The target is a DUF4890 domain-containing protein from Bacteroidales.

Target sequence: MTVLCSLPMSAQKRGQRLSPEEMVNKKVEQLDKVLTLTDSQEKSVRSLYTDFYSKAIKREERKAKLDELNKSIEALLTDEQKKAFTEWNSKKAERASKRKQ

Starting nanobody, numbered sequentially along the chain: DVQLVESGGGLVQPGGSLRLSCAASGRISSSNLMGWFRQAPGKEREFVVAILVDRIFDDAVSLEGRFTISRDNAKNTVYLQINSLRPEDTAVYYCASRQGFGIDPSRIREQMDYWGQGTLVTVSS

The two are predicted to dock like this:
Amino acid sequence: MTVLCSLPMSAQKRGQRLSPEEMVNKKVEQLDKVLTLTDSQEKSVRSLYTDFYSKAIKREERKAKLDELNKSIEALLTDEQKKAFTEWNSKKAERASKRKQ
Amino acid sequence: DVQLVESGGGLVQPGGSLRLSCAASGRISSSNLMGWFRQAPGKEREFVVAILVDRIFDDAVSLEGRFTISRDNAKNTVYLQINSLRPEDTAVYYCASRQGFGIDPSRIREQMDYWGQGTLVTVSS
Repeated sequence: MTVLCSLPMSAQKRGQRLSPEEMVNKKVEQLDKVLTLTDSQEKSVRSLYTDFYSKAIKREERKAKLDELNKSIEALLTDEQKKAFTEWNSKKAERASKRKQ
Repeated sequence: DVQLVESGGGLVQPGGSLRLSCAASGRISSSNLMGWFRQAPGKEREFVVAILVDRIFDDAVSLEGRFTISRDNAKNTVYLQINSLRPEDTAVYYCASRQGFGIDPSRIREQMDYWGQGTLVTVSS
């Protein structure tokens, strides 16, 4: 998978660099574990992540663009999935806040 | 840079059907919210239906399921199929799109960035 991007000696670096497609696959898999996506939802979420990772985003705009993406994802979810999605995102924000000041 | 061009409006009889088209140019894909609105004479513009990827947002109860949106990604075109037309469906129909991500389903009209010039549908009585 990503192994072929190493030095000619094929260093053993697992997941050293993800292609946009591999990043999309990782994000969709993470979301499916939390939300149990239907096949239709998975296709739609994959399309959103693919579009998101195809664009260059300025560092100062990254959080806002991620928030917008999450709102688009939320719009595809059932009420029960929205609850899980909100809780999952809240726990991530708590961990990020506690890591510094 | 995004242009939306509606077509397919015209004069129809009550009970008839009509298909409106909205051709998009510029950077719009299925990841962008697109939808249809209408404005009857003397009334405010109202939301009809929208689509994000393959998720449809509509008010099927108030419109009685007579309005169906579909998309042809190869042509970058969104369609509105209107069935069982009534005189009260007479309006200018507008195509609209949002350029970025993000959607609040309770505020779809306010989130649209681009609007077409509209196509007139007249249902005779």

However plausible they look, the structures and binding effects described here are computed predictions, not measurements.

## Design 1: L52F

The binder's L52, in CDR2, rests against target S72. With phenylalanine there, the design is predicted to bind worse, and the starting sequence remains the incumbent. No reliable pose emerges; the rigid ring may be too bulky for the space beside the target helix.

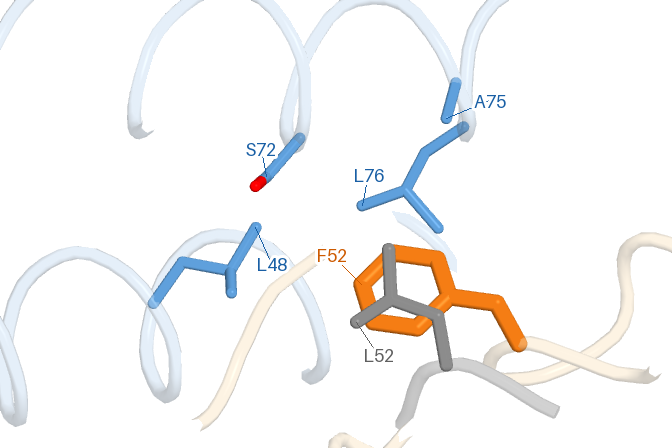
L52F beside target L48, S72, A75 and L76, with the old side chain gray, the new one orange and target residues blue. These views use one predicted model apiece and draw its polar contacts as dashes; some don't hold up in repeat predictions, and the text doesn't count them.

## Design 2: G102Q

G102, in the binder's CDR3, hydrogen-bonds through its backbone to target S72 and to the backbone of target E68. Glutamine is predicted to be harmful and is dropped. The complex becomes uncertain, perhaps because such a close main-chain approach leaves no room for a side chain.

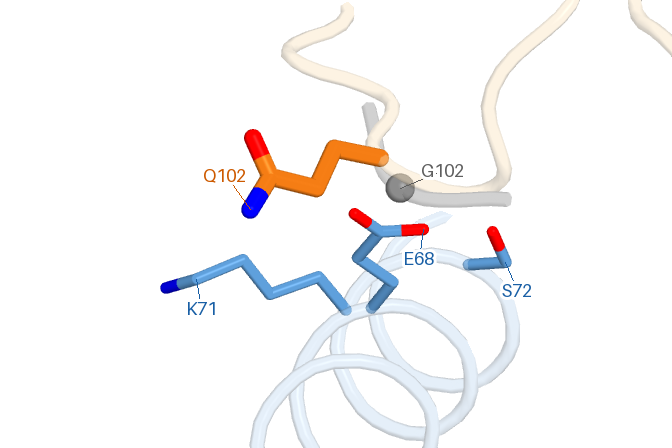
G102Q with target E68, K71 and S72.

## Design 3: S29M, D54E, I103F

All three binder residues only graze the target: S29 in CDR1 at D51, D54 in CDR2 at S40 and S44, and I103 in CDR3 at K71, S72 and A75. Changed together, they are predicted to bind far better, and this design becomes the incumbent.

M29 now lies against target D51, F103 against target A75, and E54 against target K43, with which it forms a salt bridge. Binder S31 also gains backbone and side-chain hydrogen bonds to target D51, and binder V53 reaches target S47. Larger side chains plausibly close gaps around the interface, with glutamate's extra methylene bringing its charge to the lysine, but no single change can take the credit.

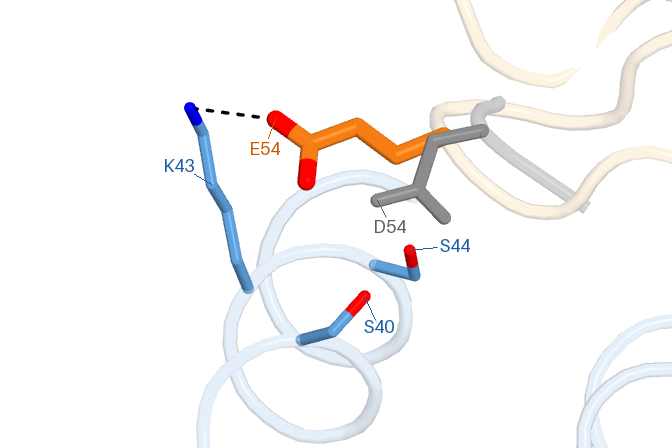
D54E with target S40, K43 and S44.

## Design 4: L52R

In the incumbent, binder L52 touches target L76 as well as S72. The predicted effect of arginine is strongly negative, so leucine stays. The binder has no dependable placement. As with phenylalanine, size is a likely problem, here compounded by a charge next to a nonpolar target residue.

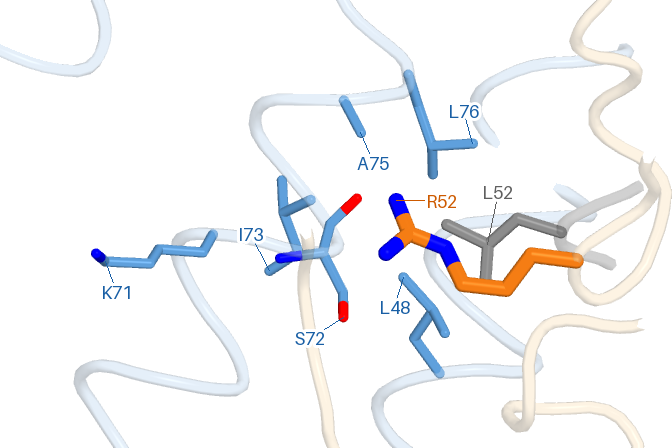
L52R laid onto the earlier design's pose, near target S72, A75 and L76.

## Design 5: G102N

Asparagine replaces the binder glycine whose backbone bonds to target E68 and S72. This design is predicted to bind much worse and is set aside. Its pose is unresolved, suggesting that even a shorter amide than glutamine crowds the helix.

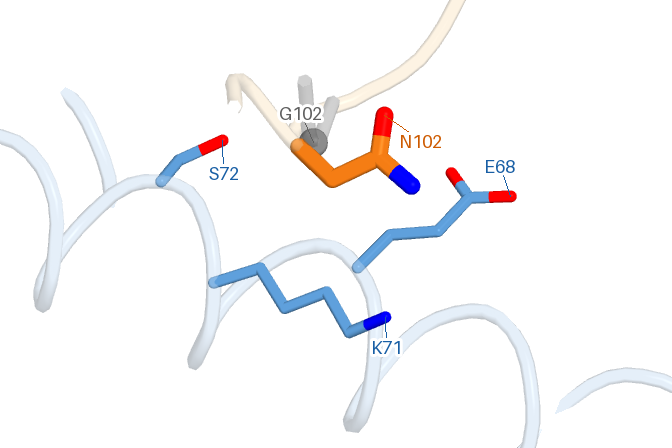
G102N with target E68, K71 and S72.

## Design 6: S31Y

Binder S31 sits against target D51 and hydrogen-bonds to it through both backbone and side chain. Tyrosine is predicted to be very harmful and is not kept. No convincing complex forms. Tyrosine has a hydroxyl too, but probably holds it too far out to replace serine's.

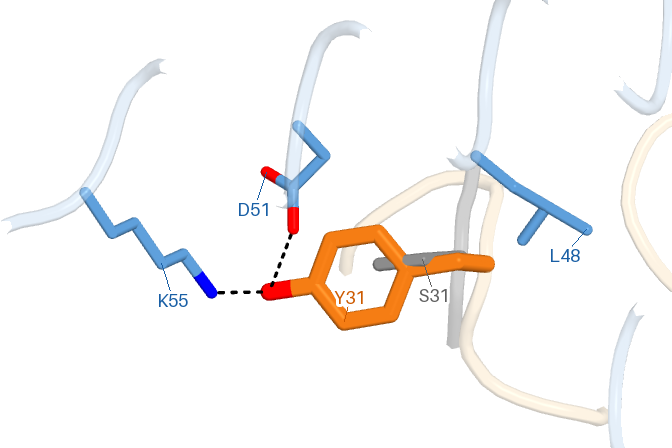
S31Y with target L48, D51 and K55.

## Design 7: E54F

Binder E54 lies along target K43 and pairs with its charge. With phenylalanine, predicted binding is far worse, and glutamate is retained. The pose is uncertain, but a neutral ring cannot make the salt bridge, which likely explains the loss.

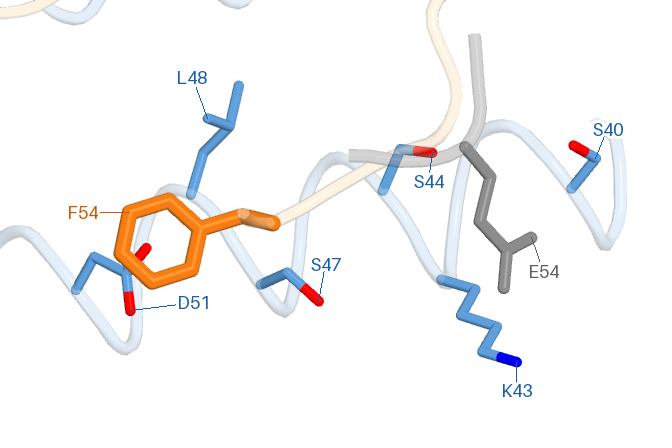
E54F laid onto the earlier design's pose, near target S40, K43 and S44.

## Design 8: E54M, G102R, P105L

These changes replace the binder's partner for target K43, the glycine bonded to target E68 and S72, and a CDR3 proline that just brushes target A75. The predicted effect is strongly negative, and none is carried forward. There is no trustworthy pose. Losing the acid or crowding the glycine site could each suffice, so leucine's own effect is unknown.

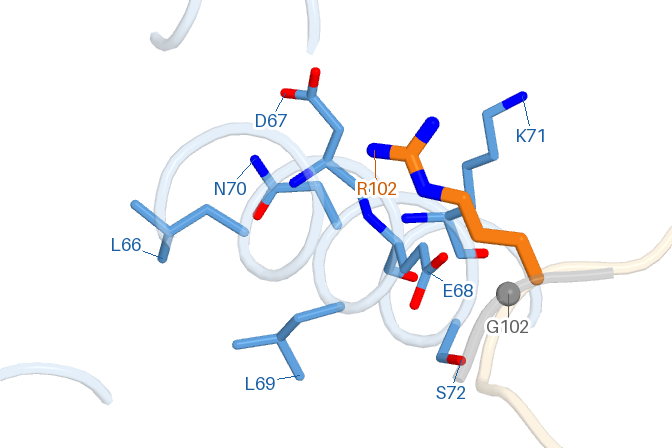
G102R laid onto the earlier design's pose, near target E68, K71 and S72.

## Design 9: V53F

V53, in the binder's CDR2, nestles against target S44, S47 and L48. Phenylalanine is predicted to bind far worse, leaving the incumbent in place. The ring keeps those contacts and adds target L76, but binder S31 loses its backbone hydrogen bond to target D51, and binder L52 lifts off target S72. The extra bulk seems to gain local contact by displacing its neighbors.

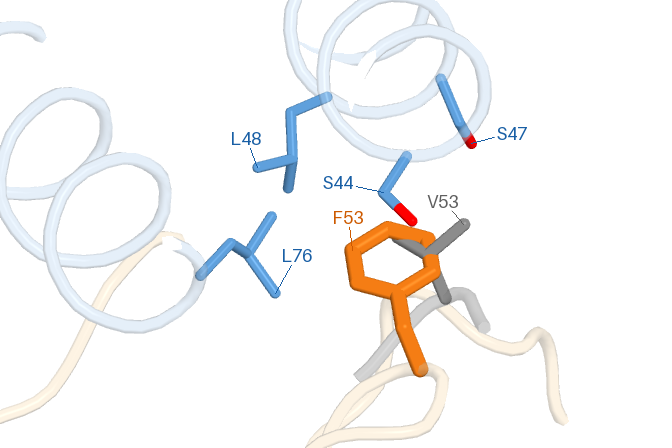
V53F with target S44, S47, L48 and L76.

## Design 10: V53Y, E54T, F101Y

Binder V53 covers target S44, S47 and L48, while E54 pairs with target K43. F101, in CDR3, fits among target L48, D51, F52, E68 and L69. The combination is predicted to be very harmful and is discarded. With no reliable pose, the possible causes cannot be separated: bulk at 53, the missing charge at 54, or a hydroxyl pushed into F101's largely nonpolar site.

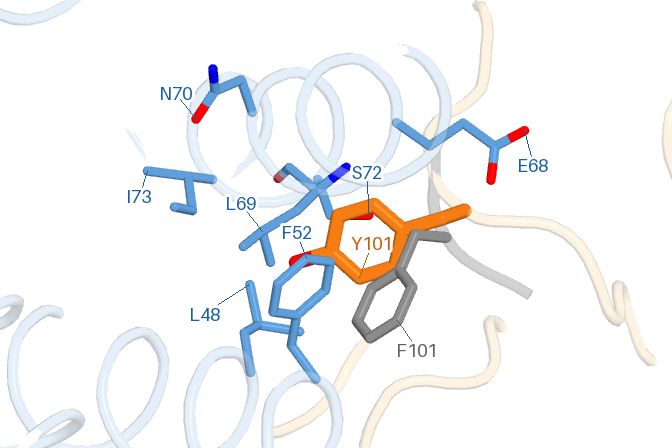
F101Y laid onto the earlier design's pose, near target L48, F52, E68 and L69.

## Design 11: G102E

Glutamate takes the place of binder G102, whose main chain meets target E68 and S72. The design is predicted to bind much worse, so glycine stays. Its docking is uncertain. Repulsion from target E68 may contribute, but neutral amides also did poorly, so crowding or lost backbone flexibility is the likelier cause.

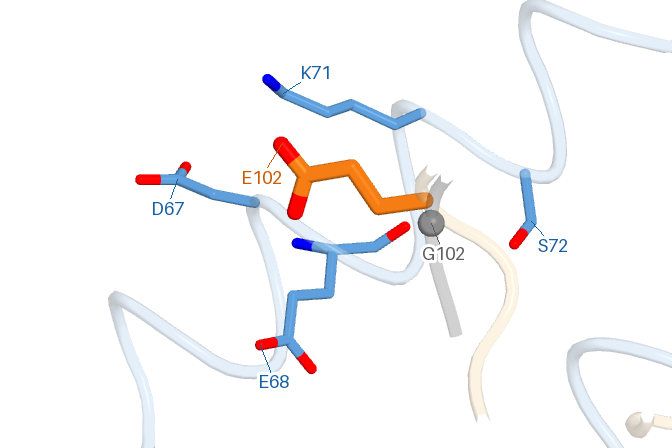
G102E laid onto the earlier design's pose, near target E68, K71 and S72.

## Design 12: E54S

Serine replaces the binder glutamate that pairs with target K43. The predicted effect is strongly negative, and the change is dropped. No pose can be trusted. Since a small polar residue suffers as the large aromatic did, the missing charge pair probably matters more than bulk.

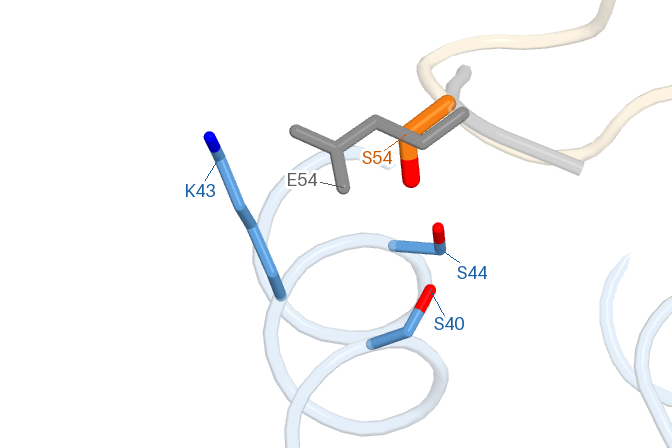
E54S laid onto the earlier design's pose, near target S40, K43 and S44.

## Design 13: M29S, E54D, D58Y

Binder M29, against target D51, and E54, against target K43, revert to their starting residues, while D58, a CDR2 residue without lasting target contact, becomes tyrosine. This design is predicted to bind far worse and is not adopted. It lacks a credible pose. Aspartate keeps the charge but may be too short, though the other changes could also be responsible.

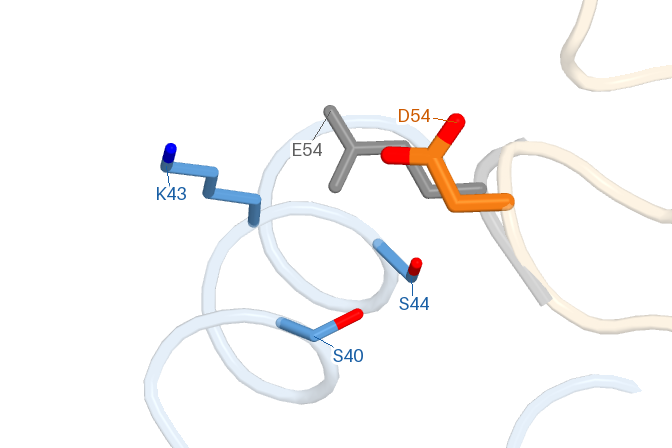
E54D with target S40, K43 and S44.

## Design 14: S30I, G102N, F103H

Binder S30, in CDR1, makes a backbone hydrogen bond to target D51; G102 bonds to target E68 and S72; and F103 leans on target A75. Together the changes are predicted to be very harmful, and the incumbent stands. The complex is poorly defined. G102N alone already had a large predicted cost, so we learn little about the other two.

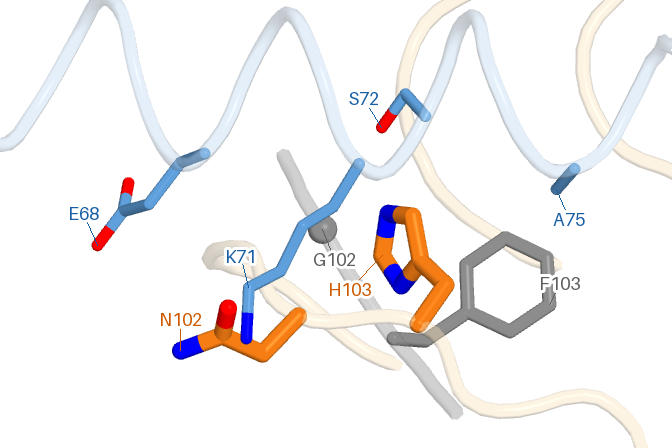
G102N and F103H laid onto the earlier design's pose, near target E68, K71, S72 and A75.

## Design 15: R98K

R98, in the binder's CDR3, has no persistent contact with the target. Lysine is predicted to be helpful, and this design becomes the incumbent. K98 also stays clear of the target, but binder E54 gains a hydrogen bond to target S40. Any benefit is presumably indirect, perhaps through how the loops settle.

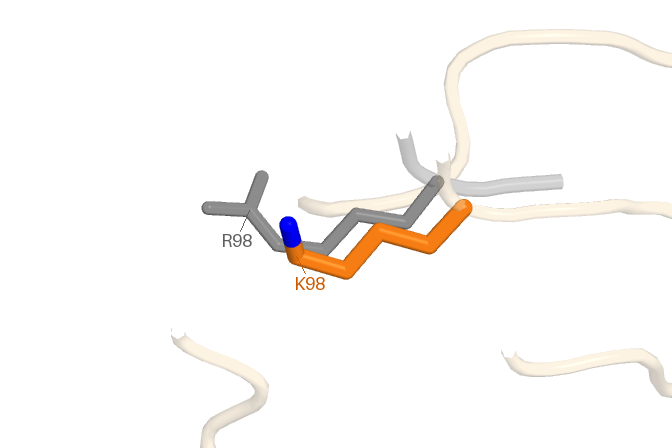
R98K, with no target residue close enough to be drawn.

## Design 16: M29Y, S31K, F57L

Binder M29 touches target D51, S31 hydrogen-bonds to that aspartate and now also touches target L48, and F57 in CDR2 rests on target A75. The predicted effect of replacing all three is strongly negative, so none is kept. No clear pose results. Lysine might seem a natural partner for D51 but, like tyrosine, may be too large for serine's place; the other changes leave this unproven.

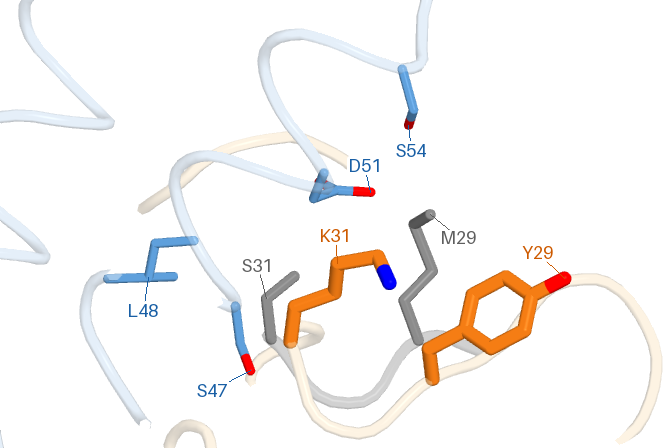
S31K and M29Y with target S47, L48, D51 and S54.

## Design 17: G102E

Glutamate is tried at binder position 102 in the K98 incumbent, where glycine still bonds to target E68 and S72. It is again predicted to bind far worse and is dropped. The pose is once more uncertain, consistent with a site that has no room for a side chain.

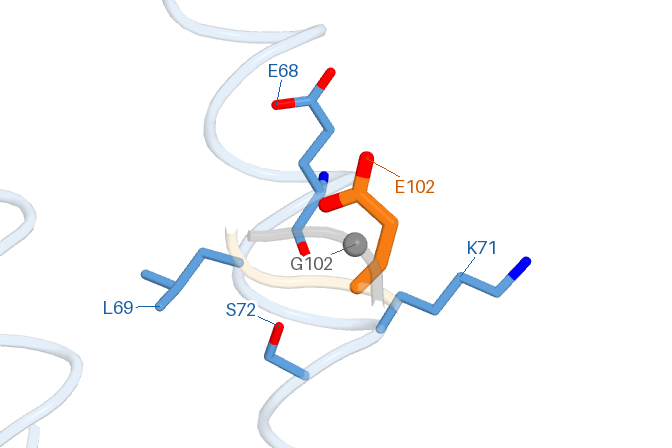
G102E laid onto the earlier design's pose, near target E68, L69, K71 and S72.

## Design 18: L33A

L33, in the binder's CDR1, makes no sustained contact with the target. With alanine, the design is predicted to bind better and becomes the incumbent. A33 makes no steady contact either, while binder E54 loses its hydrogen bond to target S40 and binder F103 comes off target A75. The contacts do not explain this gain.

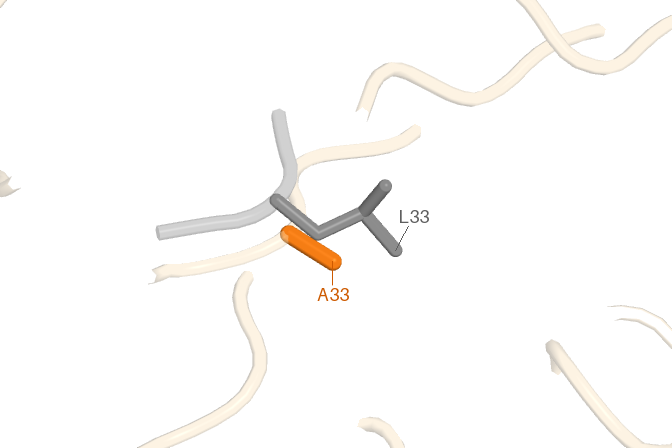
L33A, with no target residue near enough to be drawn.

## What this target wants

Design 18 is the best overall. It carries S29M, L33A, D54E, R98K and I103F, has a confidently modelled interface, and is predicted to bind far better than the start.

Final sequence: DVQLVESGGGLVQPGGSLRLSCAASGRIMSSNAMGWFRQAPGKEREFVVAILVERIFDDAVSLEGRFTISRDNAKNTVYLQINSLRPEDTAVYYCASKQGFGFDPSRIREQMDYWGQGTLVTVSS

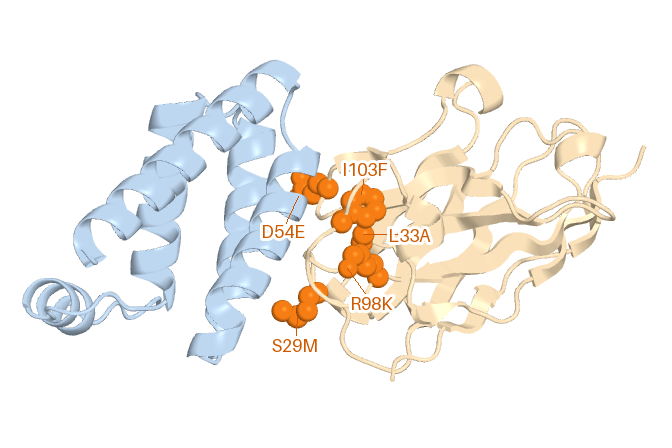
The final complex, with the target pale blue, the binder pale orange and side chains that differ from the start as orange spheres.

The predictions favor a binder that fits closely against the target's helices. In CDR3, that means F101 on the nonpolar patch of target L48, F52 and L69, and glycine at 102, its backbone bonded to target E68 and S72. Alongside, binder F103 bonds through its backbone to target S72, D104 forms a salt bridge with target K71, and P105 rests on target A75.

In CDR2, they favor modest aliphatic side chains at 52 and 53, against target S72 and L76 and target S44, S47 and L48 respectively, and glutamate at 54 to reach target K43. Binder R55 and F57 cover the edge at target A75 and L76. In CDR1, M29, S30 and S31 gather around target D51, with a small hydrogen-bonding side chain preferred at 31. Away from the interface, lysine is favored at 98 and alanine at 33, for reasons that remain unclear.

The changes to avoid, on these predictions, are adding a side chain at 102, adding bulk at 31, 52 or 53, and removing the negative charge at 54.